Designing a minibinder against an Algoriphagus acyl-CoA thioester hydrolase

How do you hold on to a strand whose side chains alternate between charged and greasy? Backbone hydrogen bonds can line up a partner strand, but water competes for them, and the side chains call for different chemistry from one position to the next. That is our problem on this acyl-CoA thioester hydrolase from Algoriphagus, and we bring a 77-residue minibinder to it. Every structure and outcome here comes from a computer's prediction of the interface, and none is measured.

Here is the target: MIKPDPAQLQREIAFSLPIQIRFSDIDGYMHVNNGIYFNYFEHARAVFLEQVCHWDIMEVGCVVGRIEMDYFRPIHVDDSIKALVKCSRVGNSSFDLEQYLVGETKSGDPHIFAKSKCILVSVDMKTMKPMPLPENYRAKLQSNS

And here is the starting binder: DDYRSADVDVRVYDDGTVRVTIHNRRYQEVTVTVQGNEEVPITVFDDGTVRVIQEGNLRPDVDMYEDGTVEVDVRPQ

Here is the predicted structure of the unmutated complex.
Amino acid sequence: MIKPDPAQLQREIAFSLPIQIRFSDIDGYMHVNNGIYFNYFEHARAVFLEQVCHWDIMEVGCVVGRIEMDYFRPIHVDDSIKALVKCSRVGNSSFDLEQYLVGETKSGDPHIFAKSKCILVSVDMKTMKPMPLPENYRAKLQSNS
Amino acid sequence: DDYRSADVDVRVYDDGTVRVTIHNRRYQEVTVTVQGNEEVPITVFDDGTVRVIQEGNLRPDVDMYEDGTVEVDVRPQ
């Protein structure tokens, strides 16, 4: 398959978050377990919603409906990585985020480790049913496409 | 039920966890079904990329090894 260009992604996507690799993330082969990639993406998603969208989870819920994960290469303990997040679609009650784990080798060569495409749904916290995106969140998602 | 071939092993554990071990990265598609009837499609591409799709609350764990082996563990809810 065609892998995204990490240099182009870093130029095009405004939101980035440095990821701290923890010793507990590393398996016995000195690379990061790919299940931990889910945790990195989940963390980056939460930070994006809080800092970019000012999303108040106590007011409006946000649940994942579907995730497509592409795993390109393992992350090793000495890699420098960051998460990139953009909104790629805004629907009535749902929106899509595209997320990337990118980094550099010690020599400075850019690499892509993984990609996530996820569908998120705004929910009414009392009923847990989908609700239309509040206009303030919609506007911020659209301005951060 | 366990399954074994030259390319793919599937092992089912007592707690309902399904482990798929892919021994080489030839193009192939494997779909895992777990308790709760949710499917986890797995695609292996010839370039070594692995795609995993999940819906709802499943959280597949994927490990890629330097020898080309890929392990996918899918746990029930």

In the starting model, the binder's fifth strand pairs with the target strand running from Gly65 to Tyr71. Its fourth strand reaches the target's Met1, and its sixth lies by the target's Tyr71 and helical Phe38. Each swap changes a binder residue, and each variant is compared with the running best, initially this design.

1. p.Phe45Ala is predicted to weaken binding. Phe45, on the binder's fourth strand, rests against the target's Met1. With alanine there, the complex can no longer be modelled with confidence, so we have no new contacts to read. Presumably a methyl group cannot replace the broad ring that lies against the methionine.

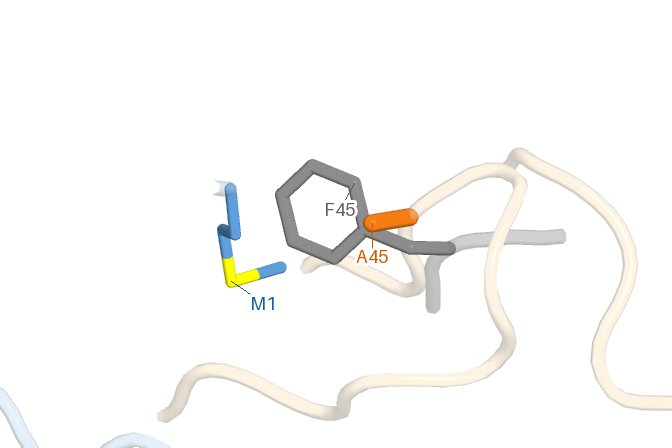
The p.Phe45Ala swap beside target Met1, with the old side chain gray, the new one orange and the target's residues blue. The close-ups each come from a single predicted structure, whose polar contacts are dashed; some don't hold up in repeat predictions, and the text doesn't count them.

2. Beside p.Arg51Ile, we write: probably a far worse binder. Arg51, on the fifth strand, lies against the target's Glu68 and Asp70 and forms salt bridges with them. The isoleucine variant has no reliable predicted placement. Isoleucine suits a strand, but it offers those carboxylates neither charge nor hydrogen bonds, which likely explains the large loss.

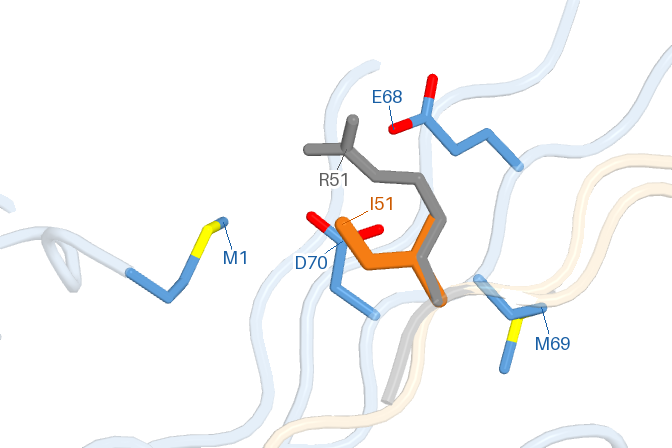
The p.Arg51Ile swap with target Met1, Glu68, Met69 and Asp70.

3. We class p.Tyr65Lys as roughly neutral for predicted affinity. Tyr65, on the sixth strand, leans on the target's His31, whereas lysine finds no lasting partner. That ring contact seems to contribute little, and we keep the starting design.

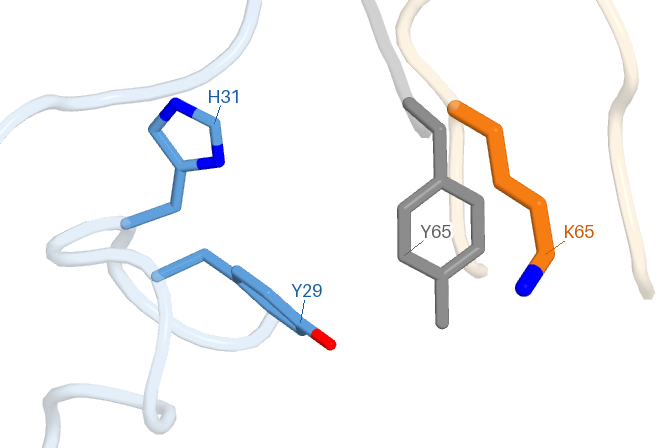
The p.Tyr65Lys swap near target Tyr29 and His31.

4. What p.Phe45Lys does, basically, is reduce predicted binding. Lysine still touches the target's Met1 and adds a salt bridge to its Asp70, against which the binder's Thr49 now also packs. So we have new contacts and a poorer design. A thin, flexible chain probably covers methionine less well than a phenyl ring, and the ion pair apparently cannot make up for it.

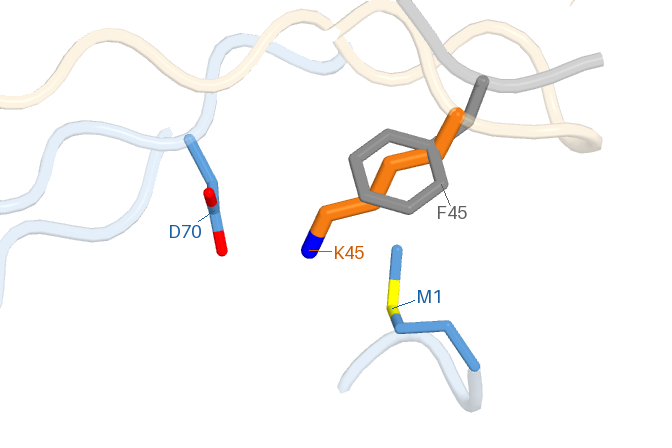
The p.Phe45Lys swap with target Met1 and Asp70.

5. Probably, p.Arg51His leaves the binder holding the target less tightly. Histidine keeps arginine's packing against the target's Glu68 and Asp70 and hydrogen-bonds to Asp70, but the salt bridges go. Elsewhere, the binder's Met64 picks up the target's Phe72. Histidine is polar but short and mostly uncharged, which may be why it costs less than isoleucine yet still falls short of arginine.

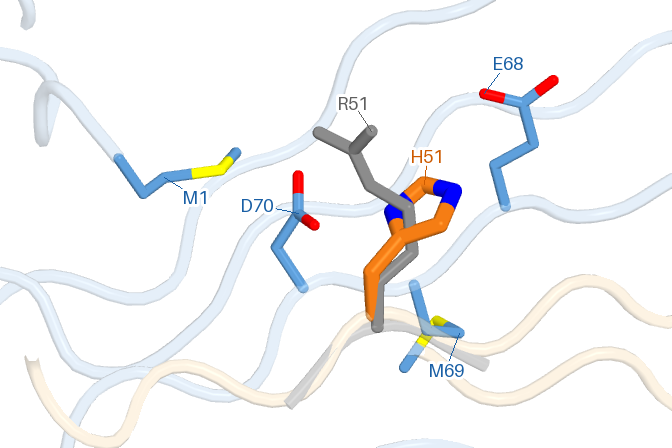
The p.Arg51His swap with target Met1, Glu68, Met69 and Asp70.

6. p.Glu66Gln has little effect on predicted binding. Glu66, in a binder loop, hydrogen-bonds to the target's His76, and glutamine makes no persistent contact. A bond out at the rim, competing with water, is plausibly worth little.

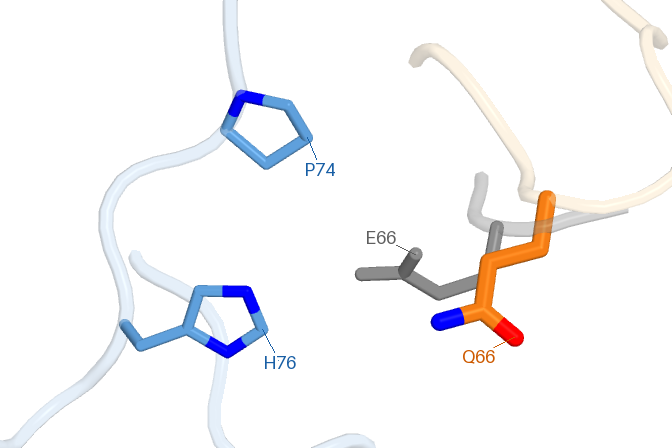
The p.Glu66Gln swap near target Pro74 and His76.

7. Our note on p.Val62Asn reads: probably a worse binder. Valine, on the sixth strand, sits against the target's Tyr71, and so does asparagine, so the contacts alone don't explain the loss. Perhaps a polar amide is a poorer neighbor for the ring, or supports the strand less well than a branched valine.

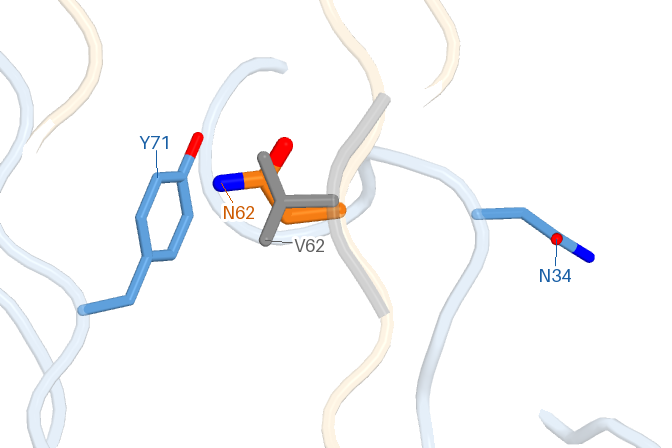
The p.Val62Asn swap with target Asn34 and Tyr71.

8. The mutant p.Phe45His falls in the affinity-reducing class, by prediction. Histidine meets the target's Met1 just as phenylalanine does, but its ring is smaller and more polar. Taken with alanine and lysine, this suggests that the position needs a broad, largely nonpolar face. The starting design is still the running best.

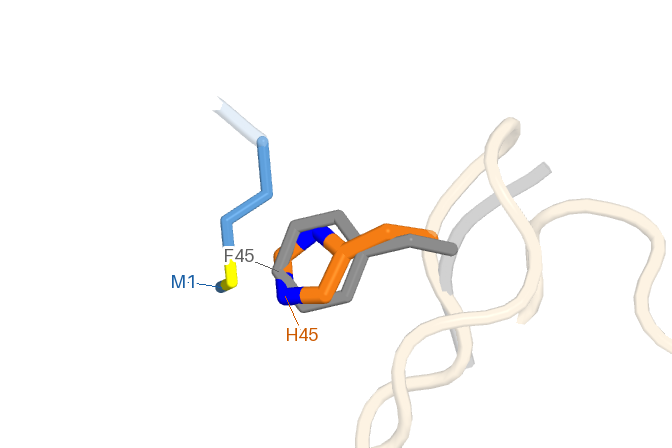
The p.Phe45His swap beside target Met1.

9. What p.Gln54Met does is boost predicted binding, and by a large margin. At this fifth-strand position, both residues pack against the target's Phe38 and Ile67 and make backbone hydrogen bonds with Ile67. Elsewhere, the binder's Asp61 gains a hydrogen bond to the backbone of target Gly35, while the binder's Val52 loses touch with target Tyr71. Since the partners at position 54 stay the same, the likely explanation is chemical. Glutamine puts a polar amide among greasy side chains, whereas methionine offers similar reach without the cost of stripping water from an amide. This variant becomes the running best.

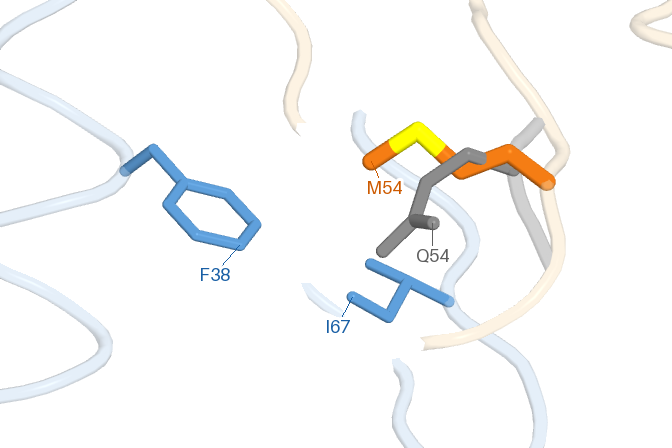
The p.Gln54Met swap with target Phe38 and Ile67.

10. Probably, p.Thr49Ser leaves the binder holding on about as tightly. On the fifth strand, serine keeps threonine's packing against the target's Met1 and Phe72. The extra methyl group appears dispensable, and the running best keeps Thr49.

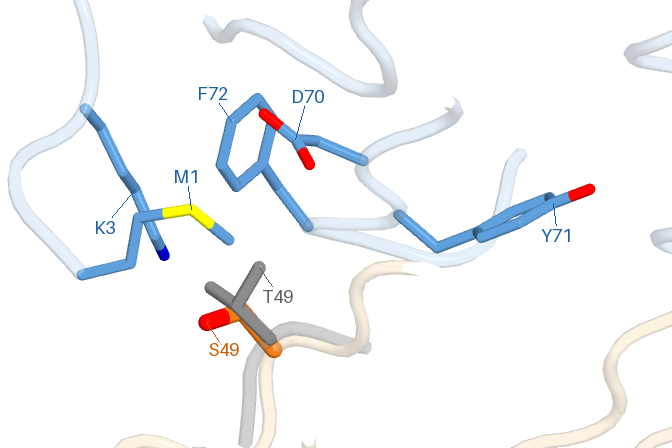
The p.Thr49Ser swap with target Met1, Lys3, Asp70, Tyr71 and Phe72.

11. p.Asn37Pro weakens binding in the prediction. Neither residue at this fourth-strand position stays in contact with the target. Elsewhere, the binder's Val50 gains packing on target Tyr71 and its Met54 on target Met69, while its Asp61 loses the bond to target Gly35. The effect is presumably indirect: proline has no backbone amide hydrogen and may distort the binder's own sheet.

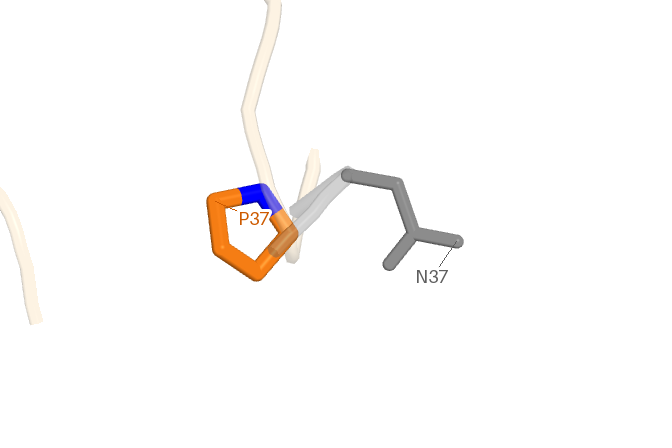
The p.Asn37Pro swap, with no target residue close enough to be drawn.

12. We annotate p.Pro60Gly as probably a better binder. In the running best, Pro60 on the sixth strand presses against the target's Phe38, while glycine only grazes Phe38 and Tyr71. The binder's Val52 regains target Tyr71 and its Glu55 packs against target Arg66, though its Asp61 loses the bond to target Gly35. Why would less direct contact help? Removing proline's constraint may let the strand settle more comfortably. We carry Gly60 forward with Met54 as the new running best.

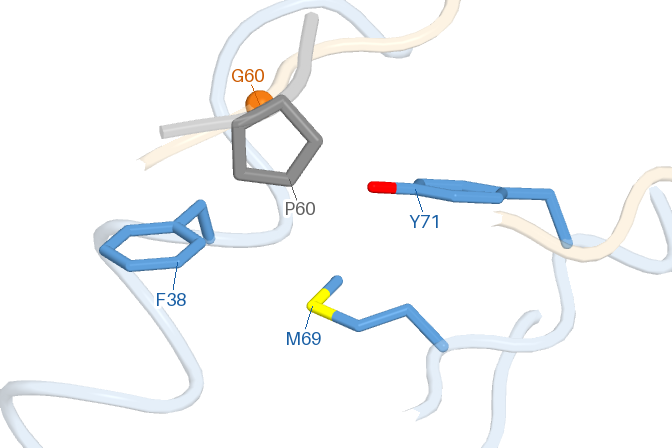
The p.Pro60Gly swap with target Phe38, Met69 and Tyr71.

13. For p.Asp63Thr, the predicted class is affinity-neutral. In the running best, Asp63 on the sixth strand only brushes the target's Asn34 and Gly35, and threonine only brushes Asn34. With so little contact, the charge seems not to matter.

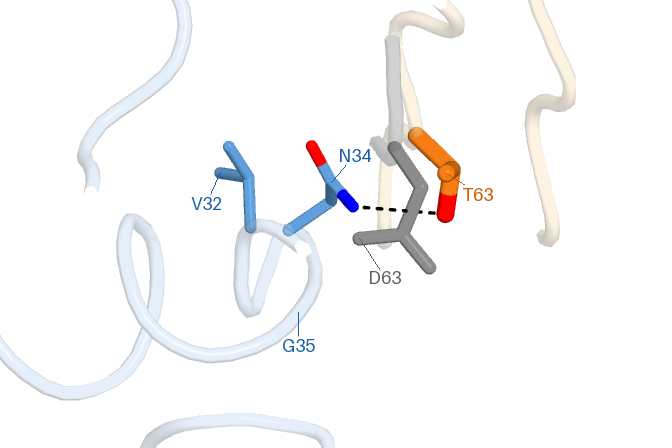
The p.Asp63Thr swap near target Val32, Asn34 and Gly35.

14. What p.Gly60Ala does, basically, is leave predicted binding where it was. Where glycine skims the target's Phe38 and Tyr71, alanine makes a backbone hydrogen bond to Tyr71. The binder's Arg59 gains a bond to the backbone of target Gly35, but its Val52 and Glu55 lose their packing on target Tyr71 and Arg66, respectively. So glycine's special flexibility appears unnecessary, although Gly60 stays in the running best.

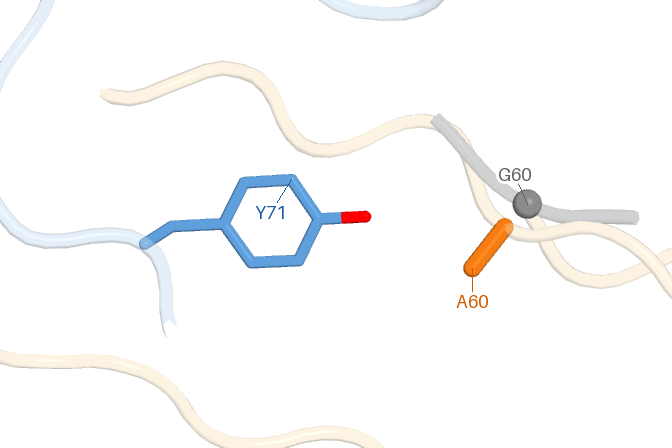
The p.Gly60Ala swap beside target Tyr71.

15. With p.Met64Leu, the binder probably grips the target about as tightly as before. Met64, on the sixth strand, lies against the target's Tyr71 and Phe72, and leucine keeps only Tyr71. A nonpolar side chain against that tyrosine seems to be enough.

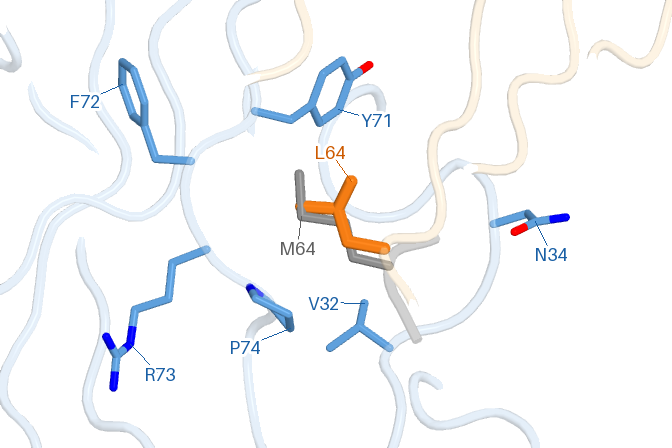
The p.Met64Leu swap with target residues including Tyr71, Phe72, Arg73 and Pro74.

16. p.Ile53Leu makes no real difference to predicted binding. Ile53, on the fifth strand, lies along the target's Arg66 and Glu68, whereas leucine reaches only Glu68. The binder's Val50 gains packing on target Tyr71, and its Glu55 loses packing on target Arg66. The exact branching appears unimportant against these long, flexible side chains.

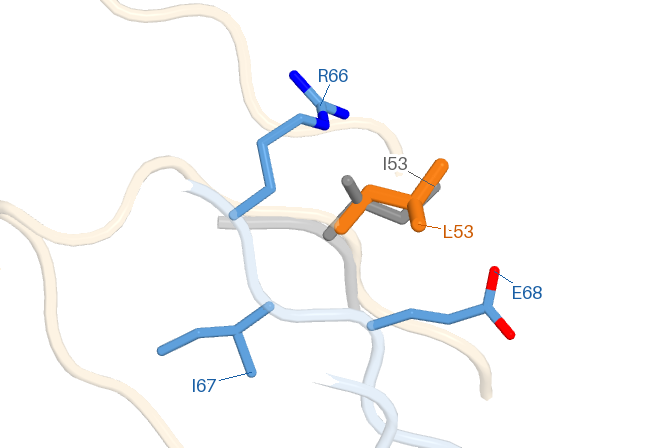
The p.Ile53Leu swap with target Arg66, Ile67 and Glu68.

17. Our entry for p.Phe45Tyr says: probably a neutral change. Tyrosine rests on the target's Met1 as phenylalanine does. It is the only replacement tried here that holds its ground, and the only one that keeps the six-membered aromatic ring, which supports the idea that this broad face matters. The running best keeps Phe45.

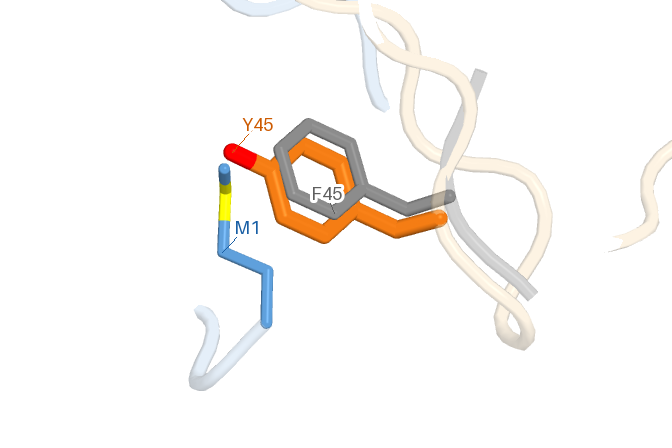
The p.Phe45Tyr swap beside target Met1.

18. We classify p.Gly60Val as neutral for predicted affinity. Valine lightly touches the target's Gly35 and Met69, as well as the Phe38 and Tyr71 that glycine skims. The binder's Val52 loses target Tyr71, and its Glu55 loses both packing and salt bridge with target Arg66. Glycine, alanine and valine thus fare alike, so the earlier gain probably comes from removing proline rather than from making room.

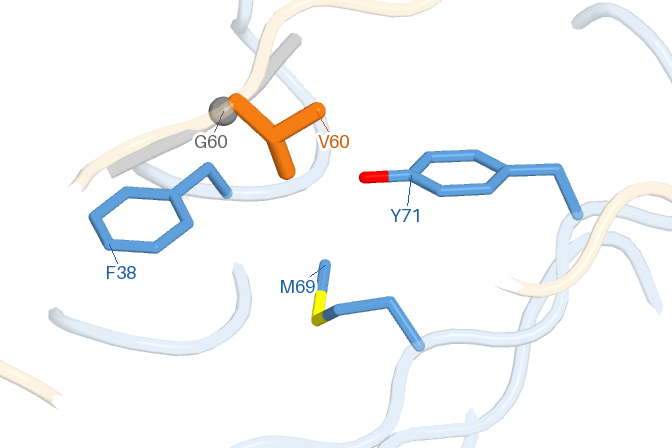
The p.Gly60Val swap with target Phe38, Met69 and Tyr71.

19. In effect, p.Glu66Thr leaves predicted binding as it was. In the running best, this loop glutamate already has no stable target partner, and threonine finds none. The binder's Asp61 gains packing on target Asn34 and a bond to the backbone of target Gly35, while its Glu55 loses packing on target Arg66. As with glutamine, the position seems to have little say, and the swap is not kept.

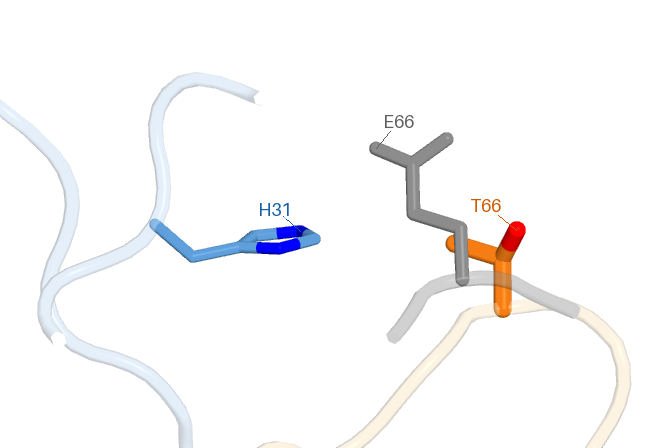
The p.Glu66Thr swap near target His31.

The best design overall is therefore p.Gln54Met + p.Pro60Gly. It is predicted to bind far better than the start, and its interface is modelled with confidence.

Here is its sequence: DDYRSADVDVRVYDDGTVRVTIHNRRYQEVTVTVQGNEEVPITVFDDGTVRVIMEGNLRGDVDMYEDGTVEVDVRPQ

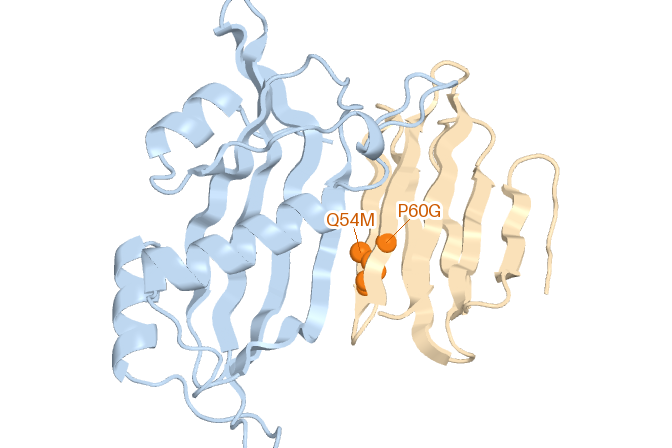
The whole final complex, with the target pale blue, the binder pale orange and the changes from the start, p.Gln54Met + p.Pro60Gly, as orange spheres.

So what does this target want? The predictions favor a paired strand, with binder residues 50, 52 and 54, and the loop residue 56, making backbone hydrogen bonds to the target's Tyr71, Met69, Ile67 and Gly65. On that scaffold, they favor methionine at binder position 54, which in the final model nestles against the target's Phe38, Ile67 and Met69. They favor arginine at 51, facing the target's Glu68 and Asp70, phenylalanine or tyrosine at 45 over its Met1, and valine at 62 against its Tyr71.

There is more latitude elsewhere in the binder. The models accept glycine, alanine or valine at 60, methionine or leucine at 64, isoleucine or leucine at 53, and threonine or serine at 49, and they are indifferent to the swaps tried at 63, 65 and 66.

They disfavor polar amides at the greasy binder positions 54 and 62, loss of the arginine at 51, a small, charged or more polar substitute for the six-membered ring at 45, and proline at strand positions 37 and 60. Above all, the predictions favor matching each side chain to the chemistry it faces, which counts for more here than simply adding contacts.